The starting design is a nanobody modelled against a DUF2795 domain-containing protein from Corynebacterium. It sits on a largely helical surface with both acidic and hydrophobic patches, touching it with all three CDR loops and a little of the framework.

The target sequence, which may be one domain of the protein, is: MTDVYQEYEWLDAVLPPSVYRDVAEQDYAAGEPESAIANLLEDALEEGAVTPEIVQRLKREYSSDPFIGPVIEICERKLAAGELS

The starting nanobody is: QVQLVESGGGMVQPGGSLRLSCAASGFTISKAWMSWVRRAPGKGPEWVSTIFRIEGVTSYAESVEGRFTISRDNAKNTLYLQMNSLKPEDTALYYCAKDAASFLHGGPGYWGQGTQVTVSS

A model of the two together, with the target as the first chain:
């Protein structure tokens, strides 16, 4: 079981610097780590930086989260369709 | 300069429908998470729905899922909440909010004045 702040920090660390972080960092700093993860994942998806490993890890504990879950579902559909690298 | 102005509330019988609007200015609504939040008499704020930046991605509280639909019109910079099959429990002051996550955790955020929805016989 991973602290949600630690989960954000992991996600930030594994994504390339090209992924936009302004919204996610604002949410993180405001004490909104679930929203931060969801926004960072959305920005990663736009840059084609979401990997199966990222999706599988987030699914373990966050698929029911009202902010992270919907983005995970989109990521899953795109990976299954071969639309992400 | 961010402003949010809610409208479309009113009195309606159980089973009825209303459509709420939220006119946004000072930012582009499609580049923000936009949410509806409600506050019933004597209660704290309750998250209702969020529309994400990714086209077609929305999320709803279990209490309203299947009955409410969040949407936006980017040309008018306006957020909507279509409320169907209304129940007395839906009676509340409804707010639209920019960056609702900070609102849910009690932090400061941008929200409008609210529009009253009253569901009663």
């Amino acid at each position: 079981m991973t602290d949600v702040y630690q989960e954000y920090e992991w996600l930030d660390a594994v994504l390339p610097p090209s992924v936009y972080r302004d919204v996610a960092e604002q949410d993180y700093a405001a004490g909104e780590p679930e929203s931060a993860i969801a926004n960072l994942l959305e920005d990663a998806l736009e840059e084609g930086a979401v990997t199966p490993e990222i999706v599988q890890r987030l699914k373990r504990e966050y698929s029911s989260d009202p902010f992270i879950g919907p983005v995970i579902e989109i990521c899953e559909r795109k990976l299954a369709a071969g639309e992400l690298s | 300069q961010v402003q949010l102005v809610e409208s479309g509330g009113g009195m309606v019988q159980p089973g009825g429908s209303l459509r709420l609007s939220c006119a946004a200015s000072g930012f582009t609504i499609s580049k923000a998470w936009m949410s509806w939040v409600r506050r019933a008499p004597g209660k704290g704020p309750e998250w209702v729905s969020t529309i994400f930046r990714i086209e077609g991605v929305t999320s709803y509280a279990e209490s309203v899922e299947g009955r409410f639909t969040i949407s936006r019109d980017n040309a008018k910079n306006t957020l909507y909440l279509q409320m169907n099959s209304l129940k007395p429990e839906d009676t509340a002051l409804y707010y639209c909010a920019k960056d609702a996550a900070s609102f849910l955790h009690g932090g400061p955020g941008y929200w409008g004045q609210g529009t009253q929805v009253t569901v009663s016989s």

Residues are numbered sequentially along each chain, not by an antibody scheme. The binder's Trp33, in CDR1, lies against target Ser35, Ala38, Asn39 and Phe67. In CDR2, Arg53 pairs with target Glu42 and Asp43, while Phe52 covers target Phe67, Pro70 and Val71. CDR3 rests around target Glu32. All structures and outcomes here are computed rather than measured, with each effect inferred by comparing predicted interfaces. Each candidate is made from the best design so far, the incumbent, and judged against it.

What does S59R do in CDR2?

Predicted binding is weaker. The binder's Ser59 hydrogen-bonds to the backbone of target Pro66, and with arginine the model cannot place the nanobody reliably. A short hydroxyl side chain probably fits this close approach better than a long, charged one.

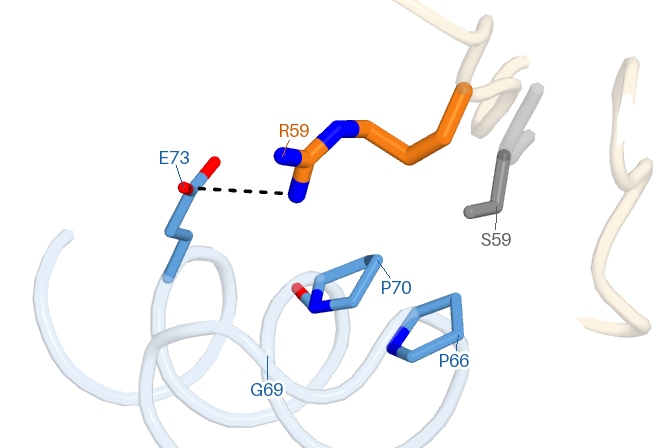
S59R near target Pro66 and Pro70, with the old side chain gray, the new one orange and target residues blue. The close-ups each come from a single predicted structure, whose polar contacts are dashed; some don't hold up in repeat predictions, and the text doesn't count them.

How does F52L fare in the same loop?

The modelled interface deteriorates. The binder's Phe52 lies against target Glu42, Phe67, Pro70 and Val71, whereas the leucine candidate has no dependable pose. Leucine is hydrophobic too, but may not span this patch as the ring does.

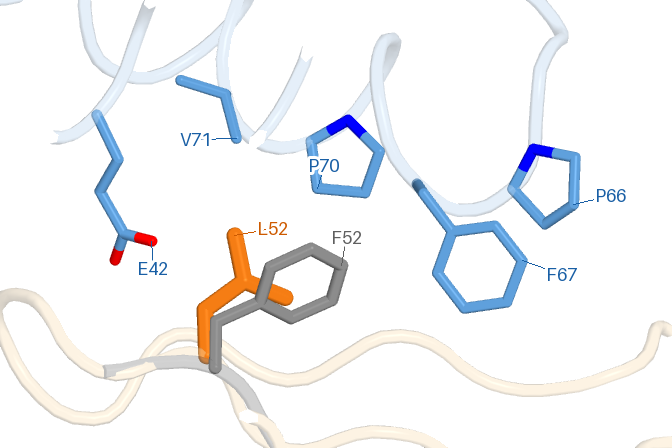
F52L beside target Glu42, Phe67, Pro70 and Val71.

What happens with A101F in CDR3?

It is predicted to be advantageous and becomes the incumbent. The binder's Phe101 keeps alanine's contacts with target Glu32 and Ser35, reaches target Phe67, and adds a backbone hydrogen bond to target Asp27. Elsewhere, binder Ile54 gains target Ile74, while binder Ser102 and Leu104 let go of target Glu32 and Phe67, respectively. The larger side chain plausibly buries more hydrophobic surface as the loop resettles.

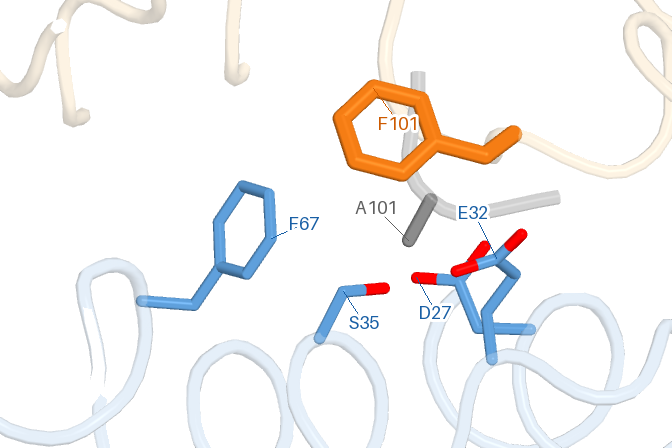
A101F with target Asp27, Glu32, Ser35 and Phe67, the old binder laid onto the new pose.

What is the effect of W33L in CDR1?

This candidate is far less likely to bind, by the model. Besides its broad packing, the binder's Trp33 hydrogen-bonds to target Asn39 and Glu42. Leucine is smaller and has no polar group in its side chain, which may be why no convincing pose emerges.

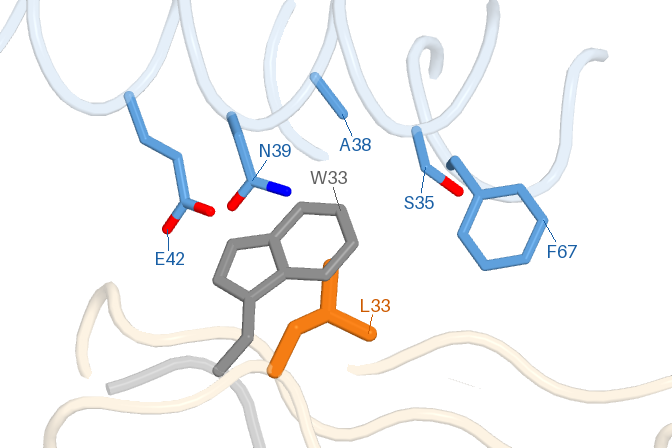
W33L among target Ser35, Ala38, Asn39, Glu42 and Phe67.

What if D99K reverses a charge in CDR3?

Predicted binding weakens. The binder's Asp99 rests on target Val23, while lysine gives that up and only grazes target Asp27. A positive charge near an acidic surface apparently brings little unless it is placed to pair well.

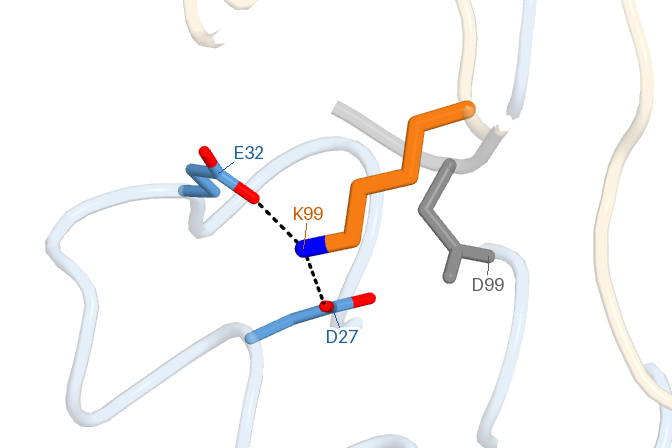
D99K near target Asp27 and Glu32, the old binder laid onto the new pose.

How does the pair W33H+E55Q do?

The modelled interface deteriorates sharply, and the nanobody's placement becomes uncertain. Histidine shrinks the ring at binder position 33. Glutamine removes the charge of binder Glu55, in CDR2, which touches target Ile74 and forms a salt bridge with target Arg77. Either loss could matter, and this candidate cannot separate them.

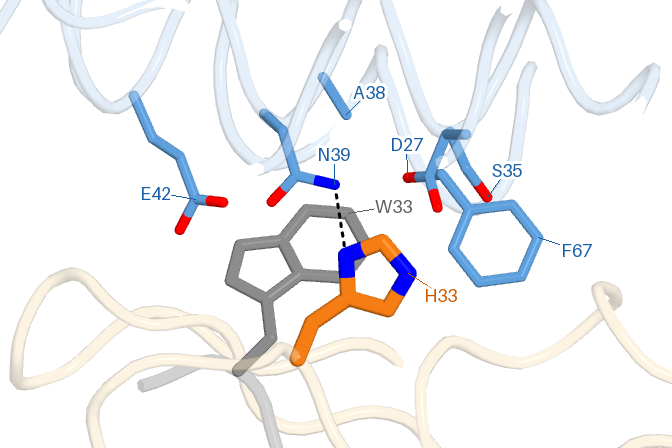
The W33H substitution with target Ser35, Ala38, Asn39, Glu42 and Phe67.

What about D99E, which lengthens the acidic side chain?

It is predicted to be damaging. The binder's Glu99 touches target Val23 just as aspartate does, so the contacts do not explain the result. Keeping the charge is evidently not enough.

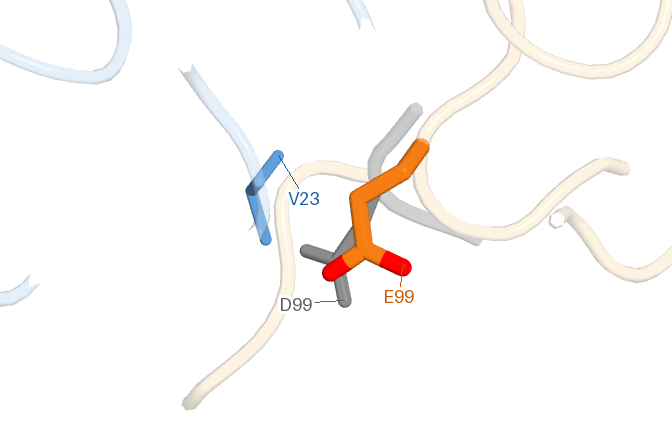
D99E next to target Val23.

What comes of F52H?

Binding is predicted to be weaker. The binder's His52 touches and hydrogen-bonds to target Glu42, but loses phenylalanine's contacts with target Phe67, Pro70 and Val71. Taken with the leucine result, this suggests that the site prefers a side chain both broad and nonpolar.

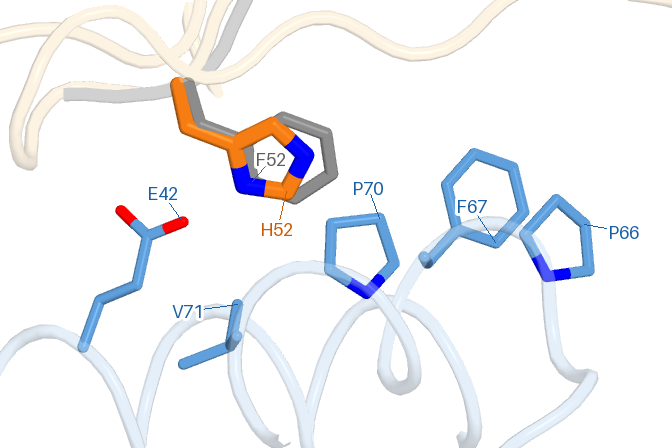
F52H facing target Glu42, Phe67, Pro70 and Val71.

How does the model respond to D99W?

Predicted binding is much weaker. The contact of binder Asp99 with target Val23 gives way to a complex that the model cannot settle. Lysine, glutamate and tryptophan differ in charge but are all larger than aspartate, so limited room is a plausible common cause.

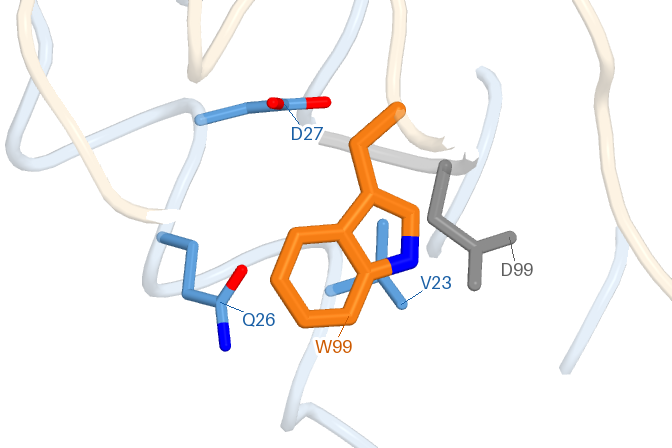
D99W near target Val23, Gln26 and Asp27, the variant laid onto the earlier design's pose.

What does E55L+F101S do?

The pair is predicted to be severely damaging, and yields no trustworthy pose. Leucine at binder position 55 cannot form the salt bridge to target Arg77, and serine at 101 lacks the ring that meets target Phe67. How the cost divides between them is unknown.

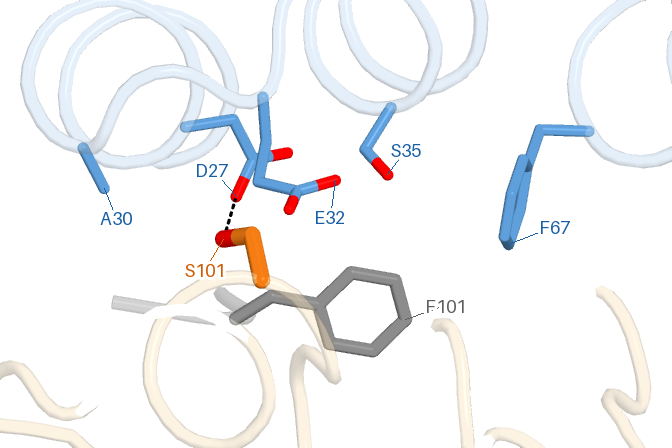
The F101S substitution with target Asp27, Glu32, Ser35 and Phe67.

And F101R on its own?

By the model, it is less likely to bind. The binder's Arg101 still touches target Glu32 and Phe67, but leaves target Ser35 and trades the backbone hydrogen bond to target Asp27 for a salt bridge. That pairing may not repay the cost of partly burying a charge where a hydrophobic ring fits.

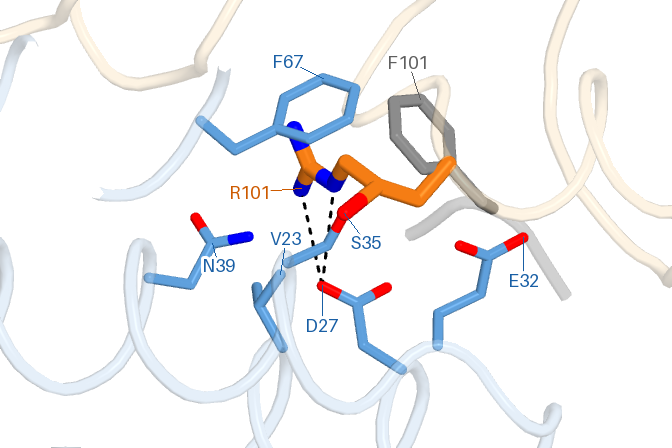
F101R among target Asp27, Glu32, Ser35 and Phe67.

What follows from I54H in CDR2?

The modelled interface improves, and the new incumbent carries A101F+I54H. Like isoleucine, the binder's His54 makes a backbone hydrogen bond to target Glu42 and touches target Ile74. Its other packing moves from target Glu42 and Leu45 to Lys78, and binder Phe52 also slips off Glu42. A polar ring may suit these charged surroundings, though the contacts alone show no clear reason for the gain.

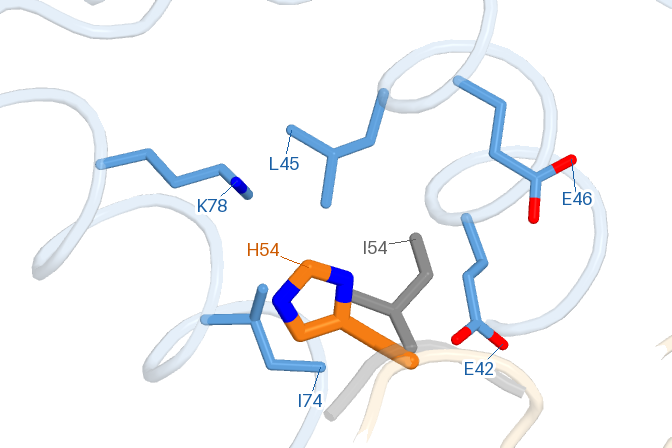
I54H with target Glu42, Leu45, Glu46, Ile74 and Lys78.

How does A100R fare in CDR3?

Predicted binding is far weaker. The binder's Ala100 sits against target Gln26, which arginine only brushes. Next door, binder Phe101 loses its backbone hydrogen bond to target Asp27 and its contact with target Glu32. The long side chain seems to push this stretch of loop out of position.

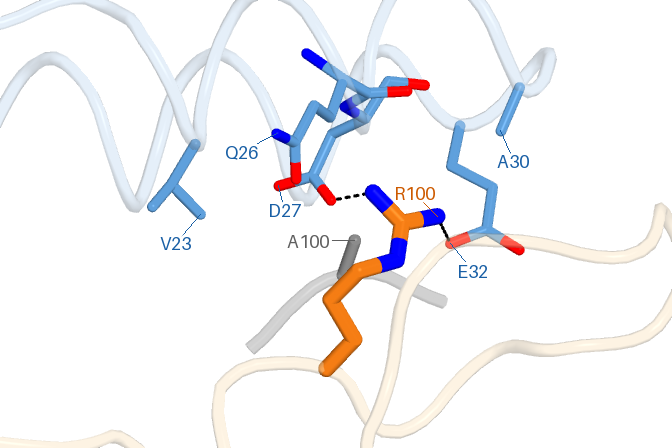
A100R near target Gln26, Asp27 and Glu32.

What does S102T do in that loop?

It is predicted to be tolerated, with about the same result as the incumbent, which stays. The binder's Ser102 skims target Ala30, whereas threonine settles against target Gln26. Meanwhile binder Trp33 loses touch with target Ser35, so the small changes may cancel.

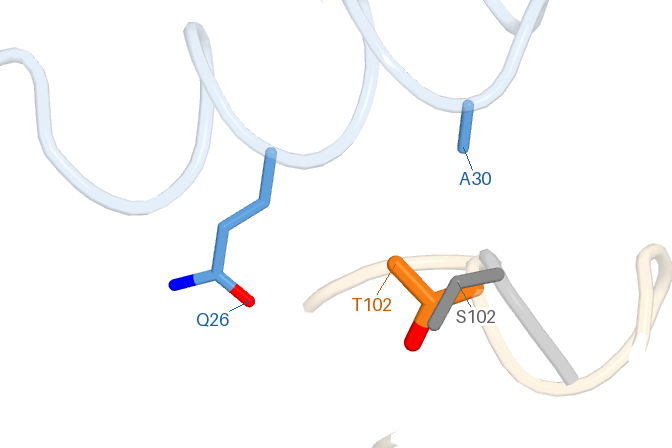
S102T beside target Gln26 and Ala30.

What happens when H105G removes a CDR3 side chain?

The modelled interface deteriorates greatly. The binder's His105 lies against target Glu32 and hydrogen-bonds to it, while glycine makes only a glancing contact with target Ala30. Binder Arg53 also loses a hydrogen bond to target Asn39, and binder Ala100 leaves target Gln26. In this incumbent, removing the histidine appears to unsettle the fit well beyond its own site.

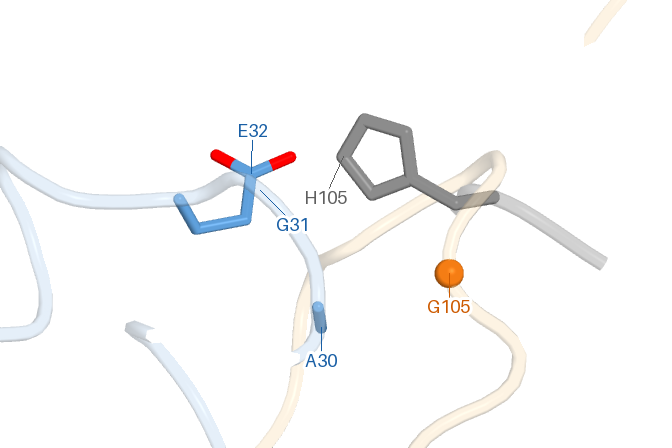
H105G with target Ala30, Gly31 and Glu32.

What is the result of W33I?

Predicted binding is weaker. The binder's Ile33 still meets target Ala38 and Asn39, but lacks tryptophan's hydrogen bonds and its reach to target Ser35 and Phe67. Binder His54 gains contacts with target Glu42, Leu45 and Glu46, yet binder Arg53, Ala100 and Phe101 all lose interactions. As with leucine, an aliphatic side chain seems a poor replacement for the large indole ring.

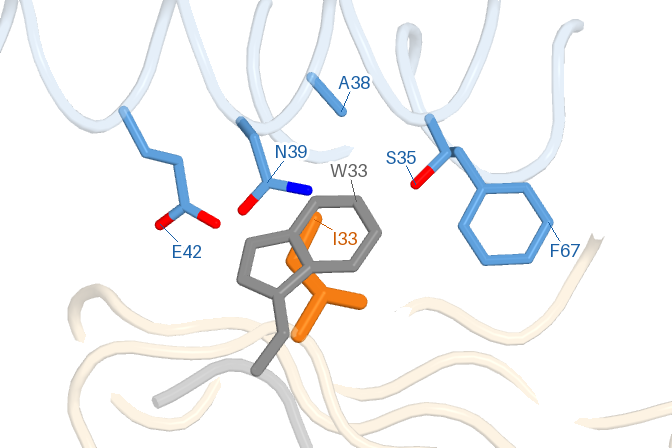
W33I against target Ser35, Ala38, Asn39, Glu42 and Phe67.

How does V57Y do in CDR2?

The model makes this candidate much less likely to bind. The binder's Val57 nestles against target Ile74, and with tyrosine no reliable arrangement is found. There may be too little room beside the target helix for a bulky ring.

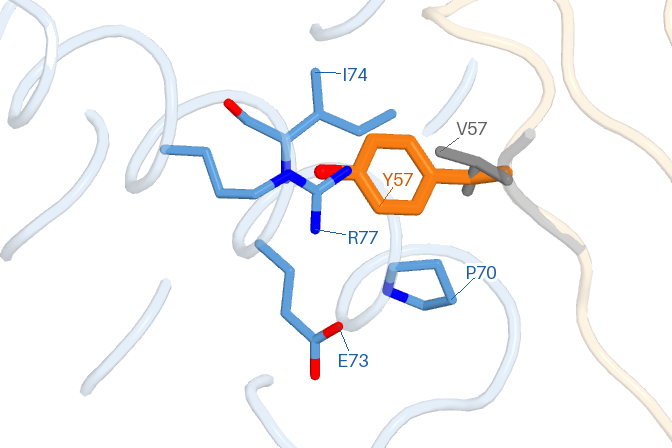
V57Y near target Pro70, Glu73, Ile74 and Arg77, the variant laid onto the earlier design's pose.

What does the combination F101L+H105G do?

Predicted binding is stronger, and both substitutions pass into the incumbent alongside I54H. The binder's Leu101 keeps the backbone hydrogen bond to target Asp27 and the contact with target Phe67, but leaves target Glu32 and Ser35. Binder Gly105 has no lasting contact. Binder Phe52 and His54 now press on target Glu42, with His54 adding a hydrogen bond, while binder Trp33 loses target Ala38.

Since H105G alone is predicted to be very damaging, its effect appears to depend on position 101. Perhaps the two smaller residues together let CDR3 release target Glu32 while CDR2 seats more closely. F101L is not tested alone, so neither substitution can take the credit.

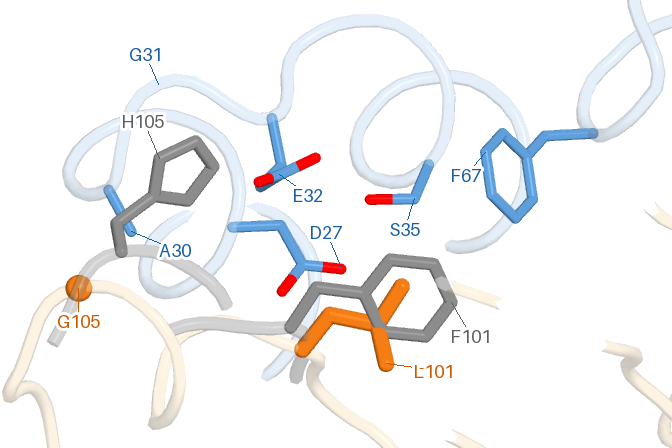
F101L+H105G with target Asp27, Ala30, Glu32, Ser35 and Phe67.

What comes of R53Q+E55Y in CDR2?

It is predicted to be highly damaging, leaving the pose in doubt. The binder's Arg53 hydrogen-bonds to target Asn39 and forms salt bridges with target Glu42 and Asp43, while binder Glu55 pairs with target Arg77. Both replacements are neutral, so lost charge pairing is a likely cause, though neither is tested separately.

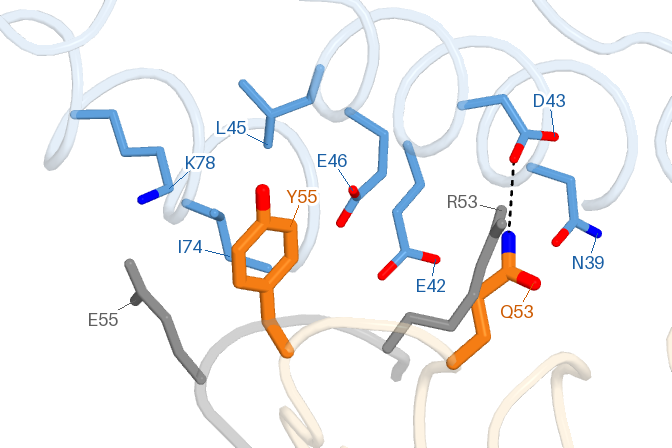
R53Q+E55Y among target Asn39, Glu42, Asp43, Ile74 and Lys78.

Which design comes out best overall?

It carries I54H+A101L+H105G relative to the start. Its predicted binding is far stronger than the starting nanobody's, and its interface is modelled with confidence.

Its sequence is: QVQLVESGGGMVQPGGSLRLSCAASGFTISKAWMSWVRRAPGKGPEWVSTIFRHEGVTSYAESVEGRFTISRDNAKNTLYLQMNSLKPEDTALYYCAKDALSFLGGGPGYWGQGTQVTVSS

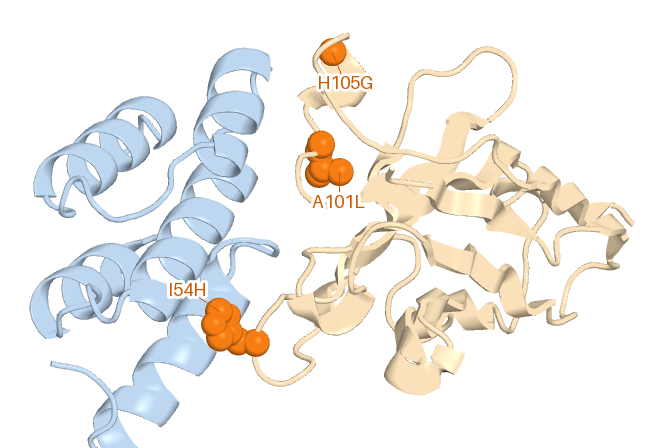
The whole final complex, with the target pale blue, the binder pale orange and the side chains that differ from the start as orange spheres.

What does this target want from a binder?

The predictions favor an aromatic core flanked by matched charges. Binder Trp33 covers target Ser35, Asn39 and Phe67, and binder Phe52 spans target Phe67, Pro70 and Val71. Beside them, positive Arg53 meets target Glu42 and Asp43, and negative Glu55 meets target Arg77, although the evidence for these charges comes only from paired substitutions. Histidine is preferred to isoleucine at binder position 54.

In CDR3, the predictions favor a sizeable hydrophobic residue at 101, touching target Phe67 while its backbone bonds to target Asp27. Leucine there with glycine at 105 does best, and the two should be treated as a pair. Compact residues are favored at binder Val57, Ser59, Asp99 and Ala100, while position 102 accepts serine or threonine.

By the model, the things to avoid are shrinking the core aromatics, enlarging those compact residues, placing glycine at 105 while 101 is phenylalanine, and adding arginine or lysine merely because the target is acidic.